# Reading a minibinder interface on thioredoxin

The target is a eukaryotic thioredoxin, a small protein that reduces disulfide bonds in other proteins.

Target sequence: MLSVATKEEFDSIIAETKTLIVVDFFATWCGPCRAIAPELERWSKAYEGEVLFLKIDVDENEDAAEEADISAMPSFHFYKNGEKIDEVVGANKDVIEGKIKELK

Starting binder, 73 residues: SEREELEFLLRIIKKILKIIRRALFYLRRFLIQYLPNGGGGDIRRAVEDMINFLDPRSRELREIRDEIRRRLQ

Modelled complex:
């Protein structure tokens, strides 16, 4: 699962990737963020080649988090063909995986 | 030097923004998890007041940060 430290890198990945991108906006001090992280790692492997999983630490990449208007964590943004197409707020495994299967 | 002063101030502002970001996270989580459906009375009001105080301060500090960044370019 790819950690993205700068807004420039994030914007580049969004523009260049044609498959579904799932972006996990998190913080290291966020309990729910830590609790769901193993599931995201499992999904990253299970959907390899179909879905690109990114993670953004809002304290390290504050510019990307601000541009995305992140006010709650974890937040999951879904991108396809360079555009944000959906989001899920909160660590709800079933909702997030349902979106992955629907949008991939 | 002016540059050194601005770099120091930038570091301080970033630290304050991190603290506010974390505080807002816990305040909002508290409302959702422990006071659903508008319960909690005085506690809910105090938490909402703090959120409404911190949000604009975060925005103001980001504006100052961005101005400092421009001067350091």
């Amino acid at each position: 699962m790819l950690s993205v430290a700068t807004k420039e890198e994030f914007d580049s990945i969004i523009a260049e990737t044609k498959t579904l991108i799932v972006v996990d906006f998190f913080a290291t001090w966020c309990g729910p963020c830590r609790a769901i992280a193993p599931e995201l790692e499992r999904w990253s492997k299970a959907y390899e080649g179909e879905v690109l999983f990114l993670k953004i630490d809002v304290d390290e990449n504050e510019d990307a988090a601000e541009e995305a208007d992140i006010s709650a964590m974890p937040s999951f943004h879904f991108y396809k063909n360079g555009e944000k197409i959906d989001e899920v707020v909160g660590a709800n495994k079933d909702v997030i995986e349902g979106k992955i299967k629907e949008l991939k | 030097s002016e540059r050194e002063e601005l770099e120091f101030l930038l570091r301080i502002i970033k630290k304050i923004l991190k603290i506010i970001r974390r505080a807002l996270f816990y305040l909002r989580r508290f409302l959702i998890q422990y006071l659903p459906n508008g319960g909690g009375g005085d506690i809910r009001r105090a938490v909402e007041d703090m959120i409404n105080f911190l949000d604009p301060r975060s925005r103001e500090l980001r504006e100052i940060r961005d101005e400092i960044r421009r001067r350091l370019q």

The site combines a largely nonpolar patch (W29, C30, P32), a neighbouring loop (S71, A72, M73) and an acidic stretch (D59, E62, D63, E66) beside V58.

On the binder's first helix, K18 lies against target D59, while R21 touches V58 and forms salt bridges with D59 and E62. Binder R22, F25 and Y26 gather around target W29, R28 reaches S71, and R29 rests on P32. From the second helix, R62, R65 and R69 face the acidic stretch.

All structures here, and all verdicts on binding, are computed rather than measured. Each variant is built from and compared with the working design, the best one so far.

## Variant 1

K14H/R21W is predicted to bind worse than the starting design. Binder K14 only grazes target E62, whereas R21 pairs with D59 and E62, whose charges tryptophan cannot balance. That makes R21W the likelier cause, although the variant has no reliable pose in which to check.

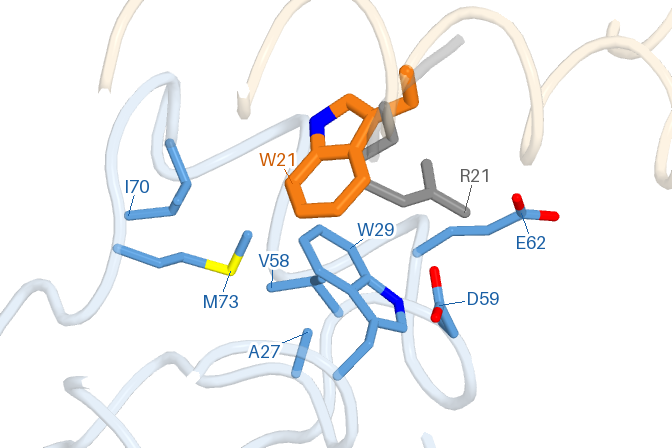
R21W laid onto the earlier pose, with the old side chain gray, the new one orange and target residues, including W29, D59 and E62, blue. Dashes in these pictures mark polar contacts in a single prediction; the text follows the consensus of the predictions, so the two can differ.

## Variant 2

R22K/F25W ranks lower. Binder K22 keeps the contact with target W29. Tryptophan retains phenylalanine's partners, target W29, C30 and M73, and adds P32, A72 and a hydrogen bond to the M73 backbone. Elsewhere, binder R21 gains W29, but R28 loses its hydrogen bond to the target S71 backbone. Perhaps the larger ring disturbs the fit along that loop: extra contacts need not make a better interface.

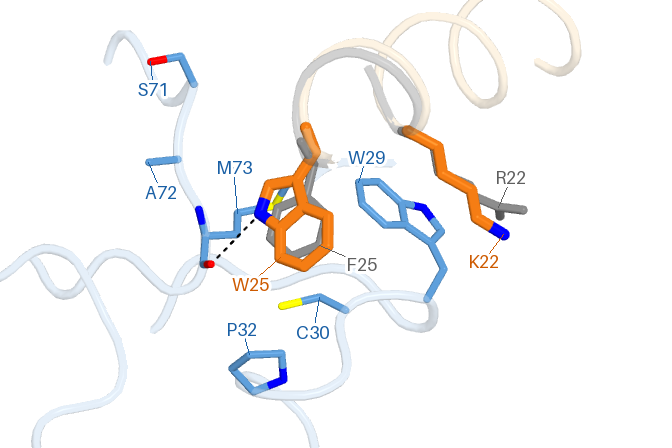
F25W and R22K, with target W29, C30, P32 and the S71 to M73 loop.

## Variant 3

R22K/R29H/R69A is predicted to destabilize the complex greatly, and the binder can no longer be placed with confidence. Binder R29 originally touches target P32, and R69 forms salt bridges with E62 and D63. Alanine has neither the reach nor the charge for those bridges, a plausible cost, though no substitution is isolated here.

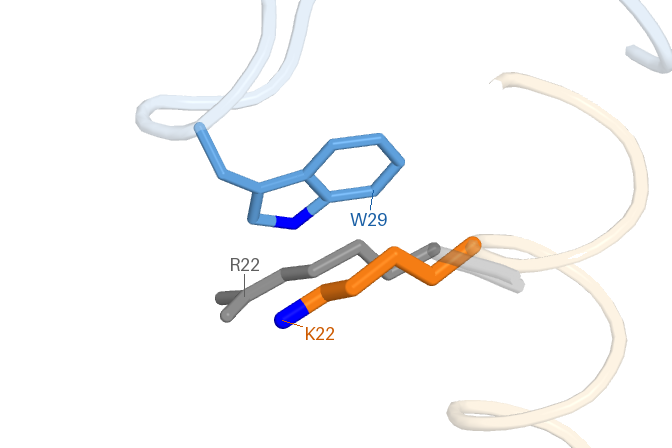
R22K beside target W29.

## Variant 4

R22K/Y26R/R62K is far less likely to bind, by the model. In the working design, binder Y26 hydrogen-bonds to the target W29 backbone and R62 lies against E66. Another positive charge on an already basic helix may be unwelcome, or the shorter K62 may fit poorly. Without a dependable pose, the contacts cannot settle it.

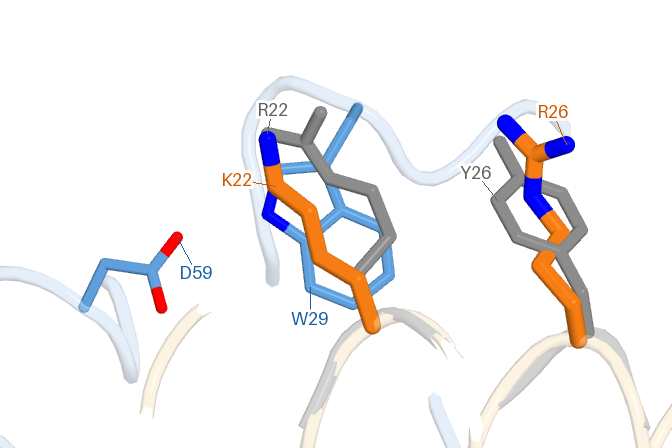
R22K and Y26R on the earlier pose, near target W29 and D59.

## Variant 5

R21W/R22S/R65V ranks far lower, and its placement is uncertain. The substitutions remove the charges that link binder R21 to target D59 and E62, and R65 to E62 and E66. Serine also offers target W29 much less surface than R22 does. Leaving the acidic stretch short of partners on both helices is a likely explanation.

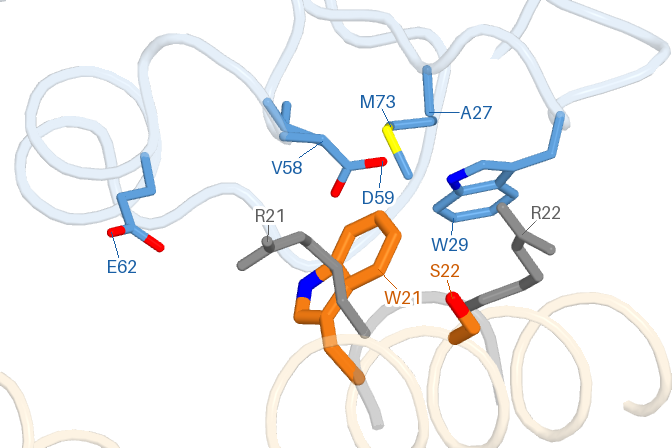
R21W and R22S on the earlier pose, with target W29, V58, D59 and E62.

## Variant 6

R21Y/F25L/R62A is expected to hurt badly, and no trustworthy pose emerges. Tyrosine cannot reproduce the salt bridges of binder R21, leucine lacks the flat ring that F25 brings to target W29, and alanine probably falls short of target E66. Any of these losses could contribute.

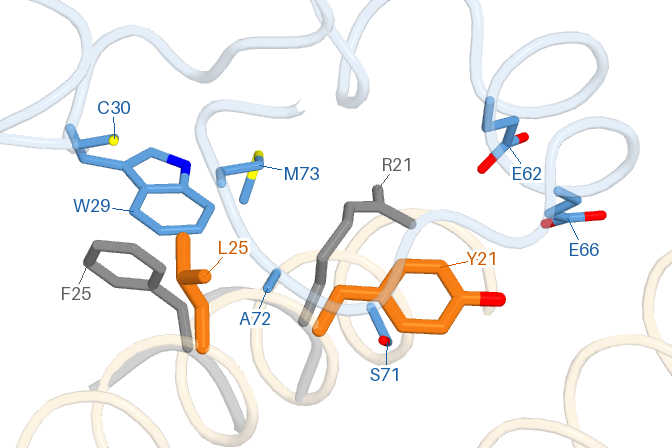
F25L and R21Y on the earlier pose, with target W29, C30, E62 and M73.

## Variant 7

With Y26F/R28A/R69L, predicted binding is much worse. The binder gives up the side-chain groups that can hydrogen-bond to the target backbone at W29 and S71, along with the charge facing E62 and D63. Nonpolar replacements presumably cannot do these polar jobs, though the pose is too uncertain to say which matters most.

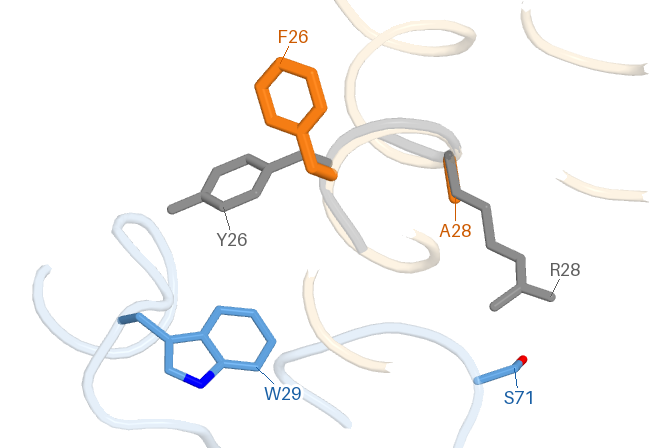
R28A and Y26F on the earlier pose, near target S71 and W29.

## Variant 8

F25E/R28L/R65A is predicted to destabilize the complex severely, leaving no clear binding mode. Glutamate puts a charge where binder F25 nestles among target W29, C30 and M73, and burying an unpaired charge is usually costly. Losing the binder's R28 hydrogen bond and R65 salt bridges may add to the damage.

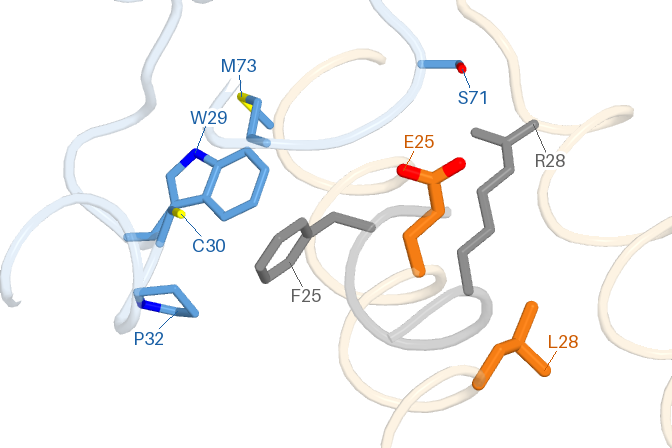
F25E and R28L on the earlier pose, with target W29, C30, S71 and M73.

## Variant 9

R21Y/R29I ranks far below the working design, which is still the starting sequence. Binder R29 touches target P32 and R21 pairs with D59 and E62, but their replacements cannot be located reliably. The common thread with variants 1, 5 and 6 suggests that an uncharged ring at position 21 suits these carboxylates poorly.

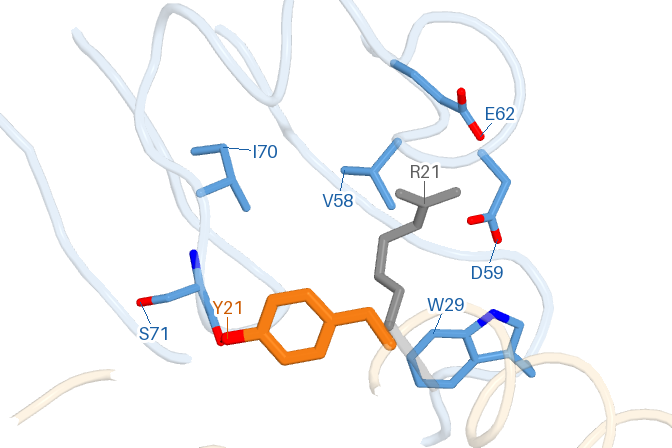
R21Y with target W29, V58, D59 and E62.

## Variant 10

R22K/R29E/R70E is predicted to bind better and becomes the working design. Binder K22 stays against target W29, which R21 now also touches. E29 gives up steady contact with target P32, and position 70 has no lasting partner before or after.

Lysine is thus acceptable at 22, and the P32 contact is dispensable here. The glutamates may ease repulsion among the binder's many positive charges, but that is an inference about the combination.

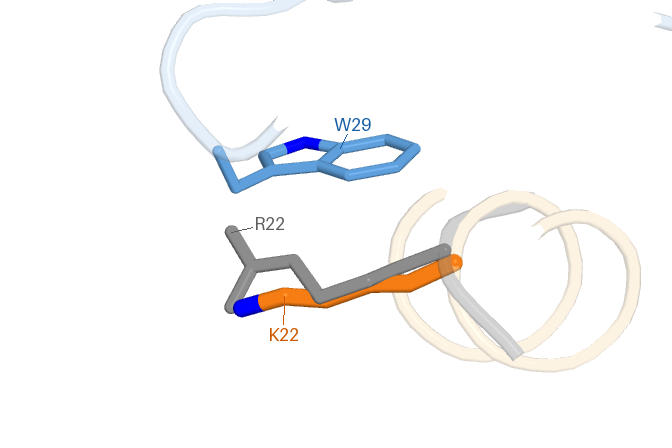
R22K next to target W29.

## Variant 11

F25L/R62K/R69T is much less likely to bind than the new working design, by the model. The substitutions remove the binder's ring beside target W29, shorten the side chain against E66 and take away the charge that pairs with D63. No pose is well supported, but each position has appeared in earlier losses, so several causes are plausible.

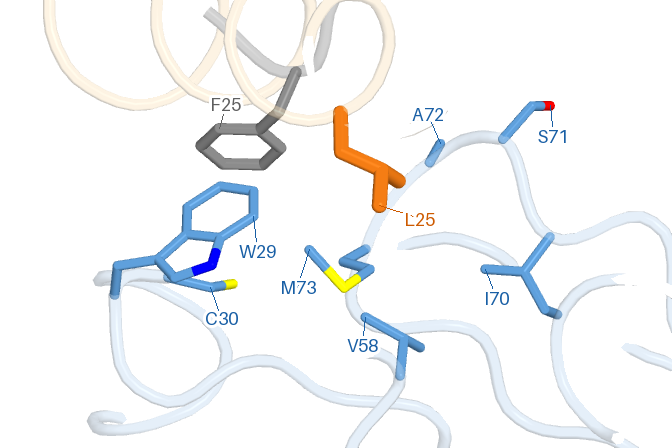
F25L with target W29, C30, A72 and M73.

## Variant 12

L24Q/M50R is predicted to stabilize the complex, and both substitutions are carried forward. Neither binder position makes lasting contact with the target, before or after. Elsewhere, binder K14 settles against target E62 and R28 against S71. Swapping these hydrophobic residues for polar ones may adjust how the helices sit, but direct contacts do not explain the gain.

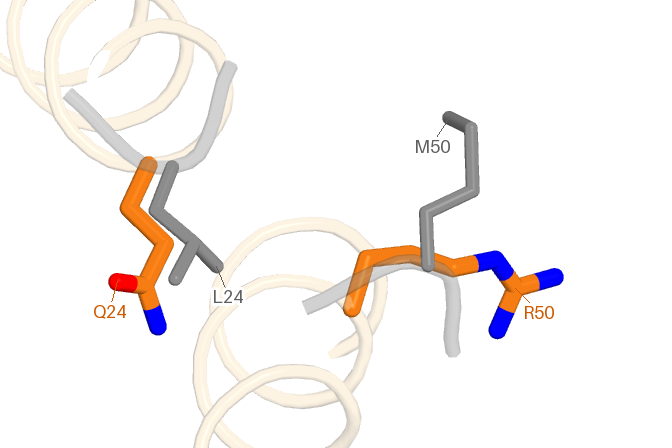
L24Q and M50R, with no target residue near enough to draw.

## Variant 13

Y34H/N52E/D55K ranks about level with the working design and is not kept. Old and new side chains alike lack steady target partners, which may explain why even a charge reversal is tolerated. Binder R21 gains packing against target D59, with no evident benefit.

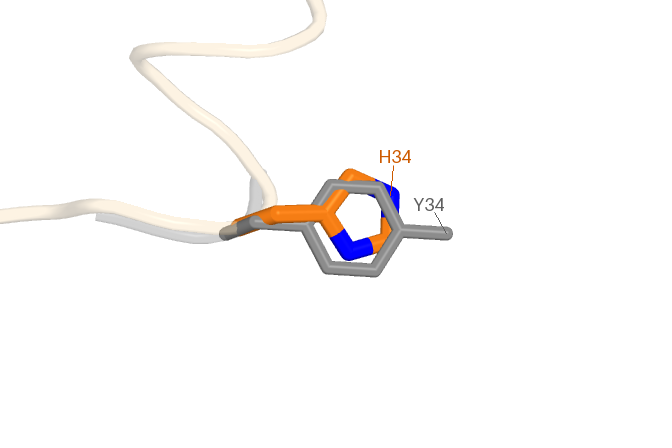
Y34H, with no target residue within drawing range.

## Variant 14

K14R/R21K/R65L is predicted to bind far worse, and its pose is unresolved. Binder position 14, beside target E62, stays positive, as does 21, but leucine cannot replace the salt bridge from R65 to target E66. Lysine may also be a poor stand-in for R21, whose broad guanidinium group is well suited to spanning target D59 and E62.

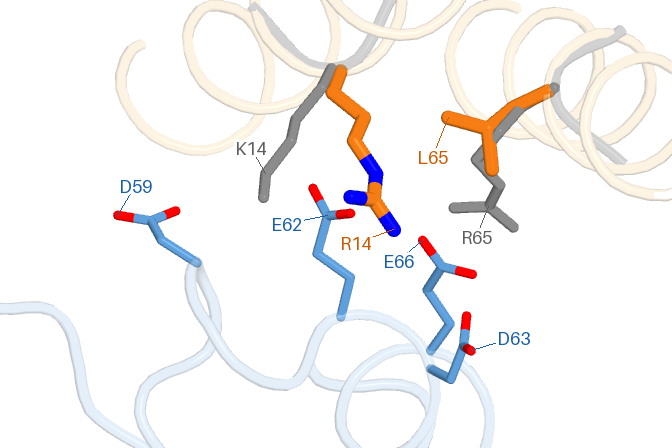
K14R and R65L on the earlier pose, with target D59, E62, D63 and E66.

## Variant 15

K14E/K18G/R69Q is expected to hurt greatly. It removes the charges that tie binder K18 to target D59 and R69 to D63, and places a negative charge near target E62. Glycine also tends to weaken helices. With no credible pose to inspect, a poorer charge match is a reasonable inference.

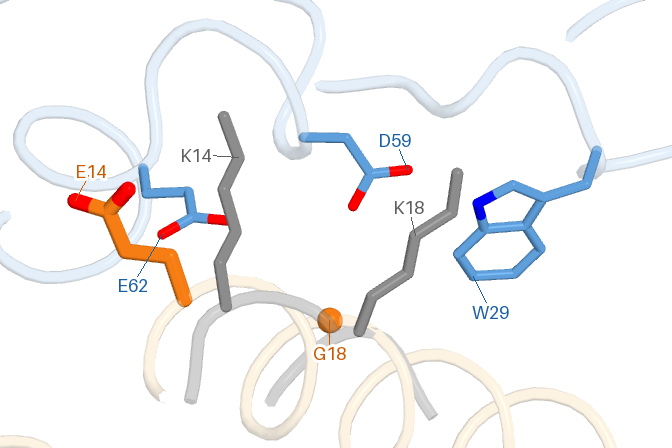
K14E and K18G with target W29, D59 and E62.

## Variant 16

I19E/Y26E/P56E ranks higher and becomes the working design. By now binder Y26 only brushes target W29, and positions 19 and 56 have no steady partners. None of the new glutamates holds a target contact, and binder F25 loses its contact with target M73, so contacts do not account for the gain.

The substitutions may help by further offsetting the binder's positive charge, or by relieving its second helix of a proline. Their contributions cannot be separated.

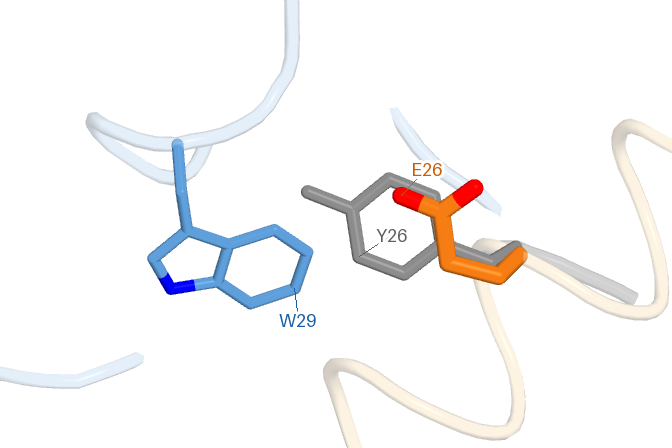
Y26E near target W29.

## Variant 17

R21H/E29Q/R62K is predicted to destabilize the complex sharply. Binder R21 lies against target W29 and forms salt bridges with D59 and E62, whereas the shorter, mostly neutral histidine merely skims W29. Q29 loses a faint contact with target P32, and K62 still touches E66.

Binder K18 also loses its salt bridge to D59 and R28 its packing against S71 and A72, although R69 gains a bridge to E62. The pattern points to R21H as the main cause, without isolating it.

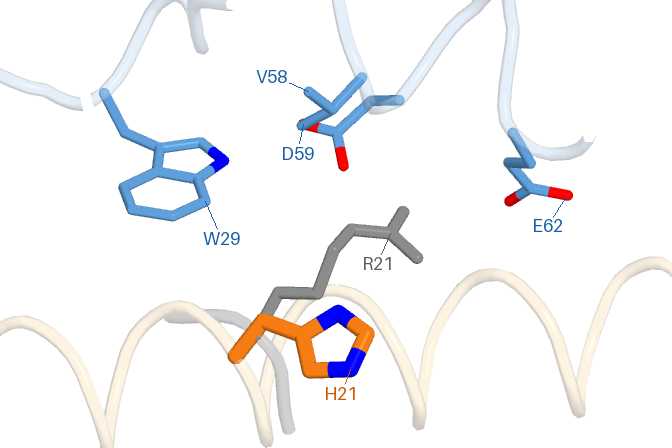
R21H with target W29, V58, D59 and E62.

## Variant 18

R62S/R65A makes binding far less likely, by the model, and leaves no convincing pose. Both binder arginines engage target E66, R62 through packing and R65 through a salt bridge, and the small, neutral replacements are unlikely to reach it. Since the first helix is unchanged, this suggests that the second provides important support.

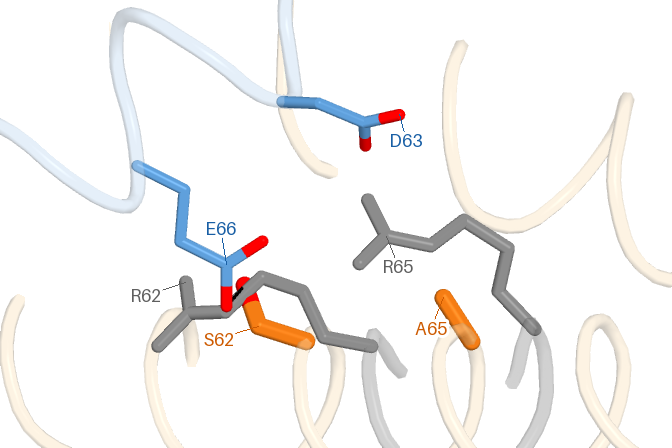
R62S and R65A with target D63 and E66.

## Variant 19

V47I/N52E leaves predicted binding essentially unchanged and is not adopted. Neither binder position engages the target steadily in either form, so a slightly larger hydrophobic residue and an extra negative charge apparently matter little here.

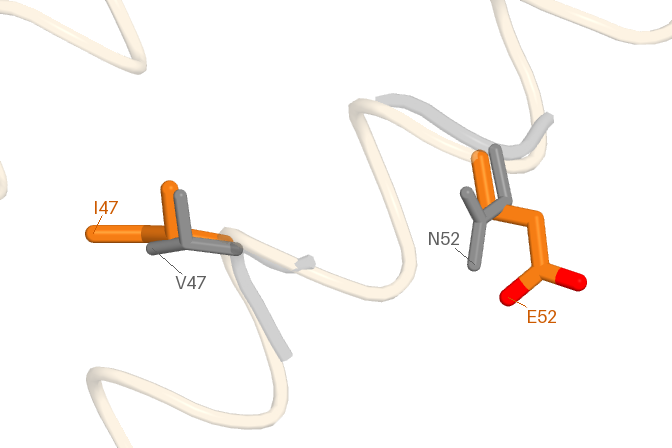
V47I and N52E, with no target residue close enough to show.

## What this target wants from a binder

The best design overall is variant 16, which carries I19E/R22K/L24Q/Y26E/R29E/M50R/P56E/R70E. It ranks far above the start, and its interface is predicted with confidence.

Final sequence: SEREELEFLLRIIKKILKEIRKAQFELREFLIQYLPNGGGGDIRRAVEDRINFLDERSRELREIRDEIRERLQ

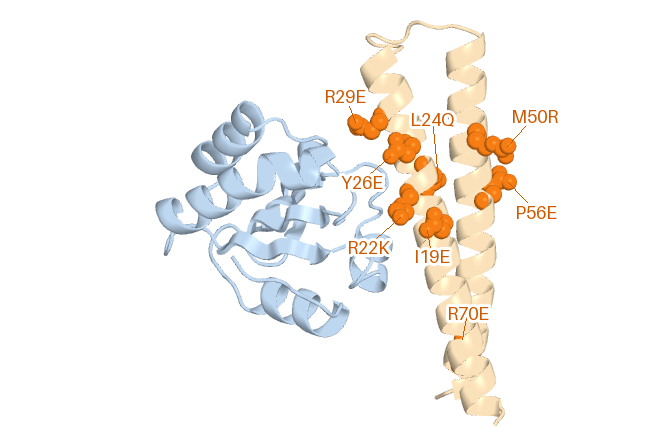
The final complex, with the target pale blue, the binder pale orange and side chains that differ from the start as orange spheres.

The predictions favor long, positive side chains facing the target's acidic stretch. Binder K18 pairs with D59, R21 with D59 and E62, R65 with E66 and R69 with D63, while R62 lies against E66. At the nonpolar patch, they favor binder F25 against target W29 and C30, with R21 and K22 also touching W29. Binder R28 holds the neighbouring loop, hydrogen-bonding to the S71 backbone and resting against S71 and A72.

The predicted gains come with polar or charged residues, mostly glutamates, at the rim of the interface or away from it. Because every variant combines substitutions, preferences at single positions remain inferences.

The predictions argue against replacing binder R21, exchanging F25 for a larger, aliphatic or charged residue, making R28 nonpolar, or stripping positive charge from the face that meets the target's acids. They favor keeping that basic face and its phenylalanine intact while adjusting the surface around them.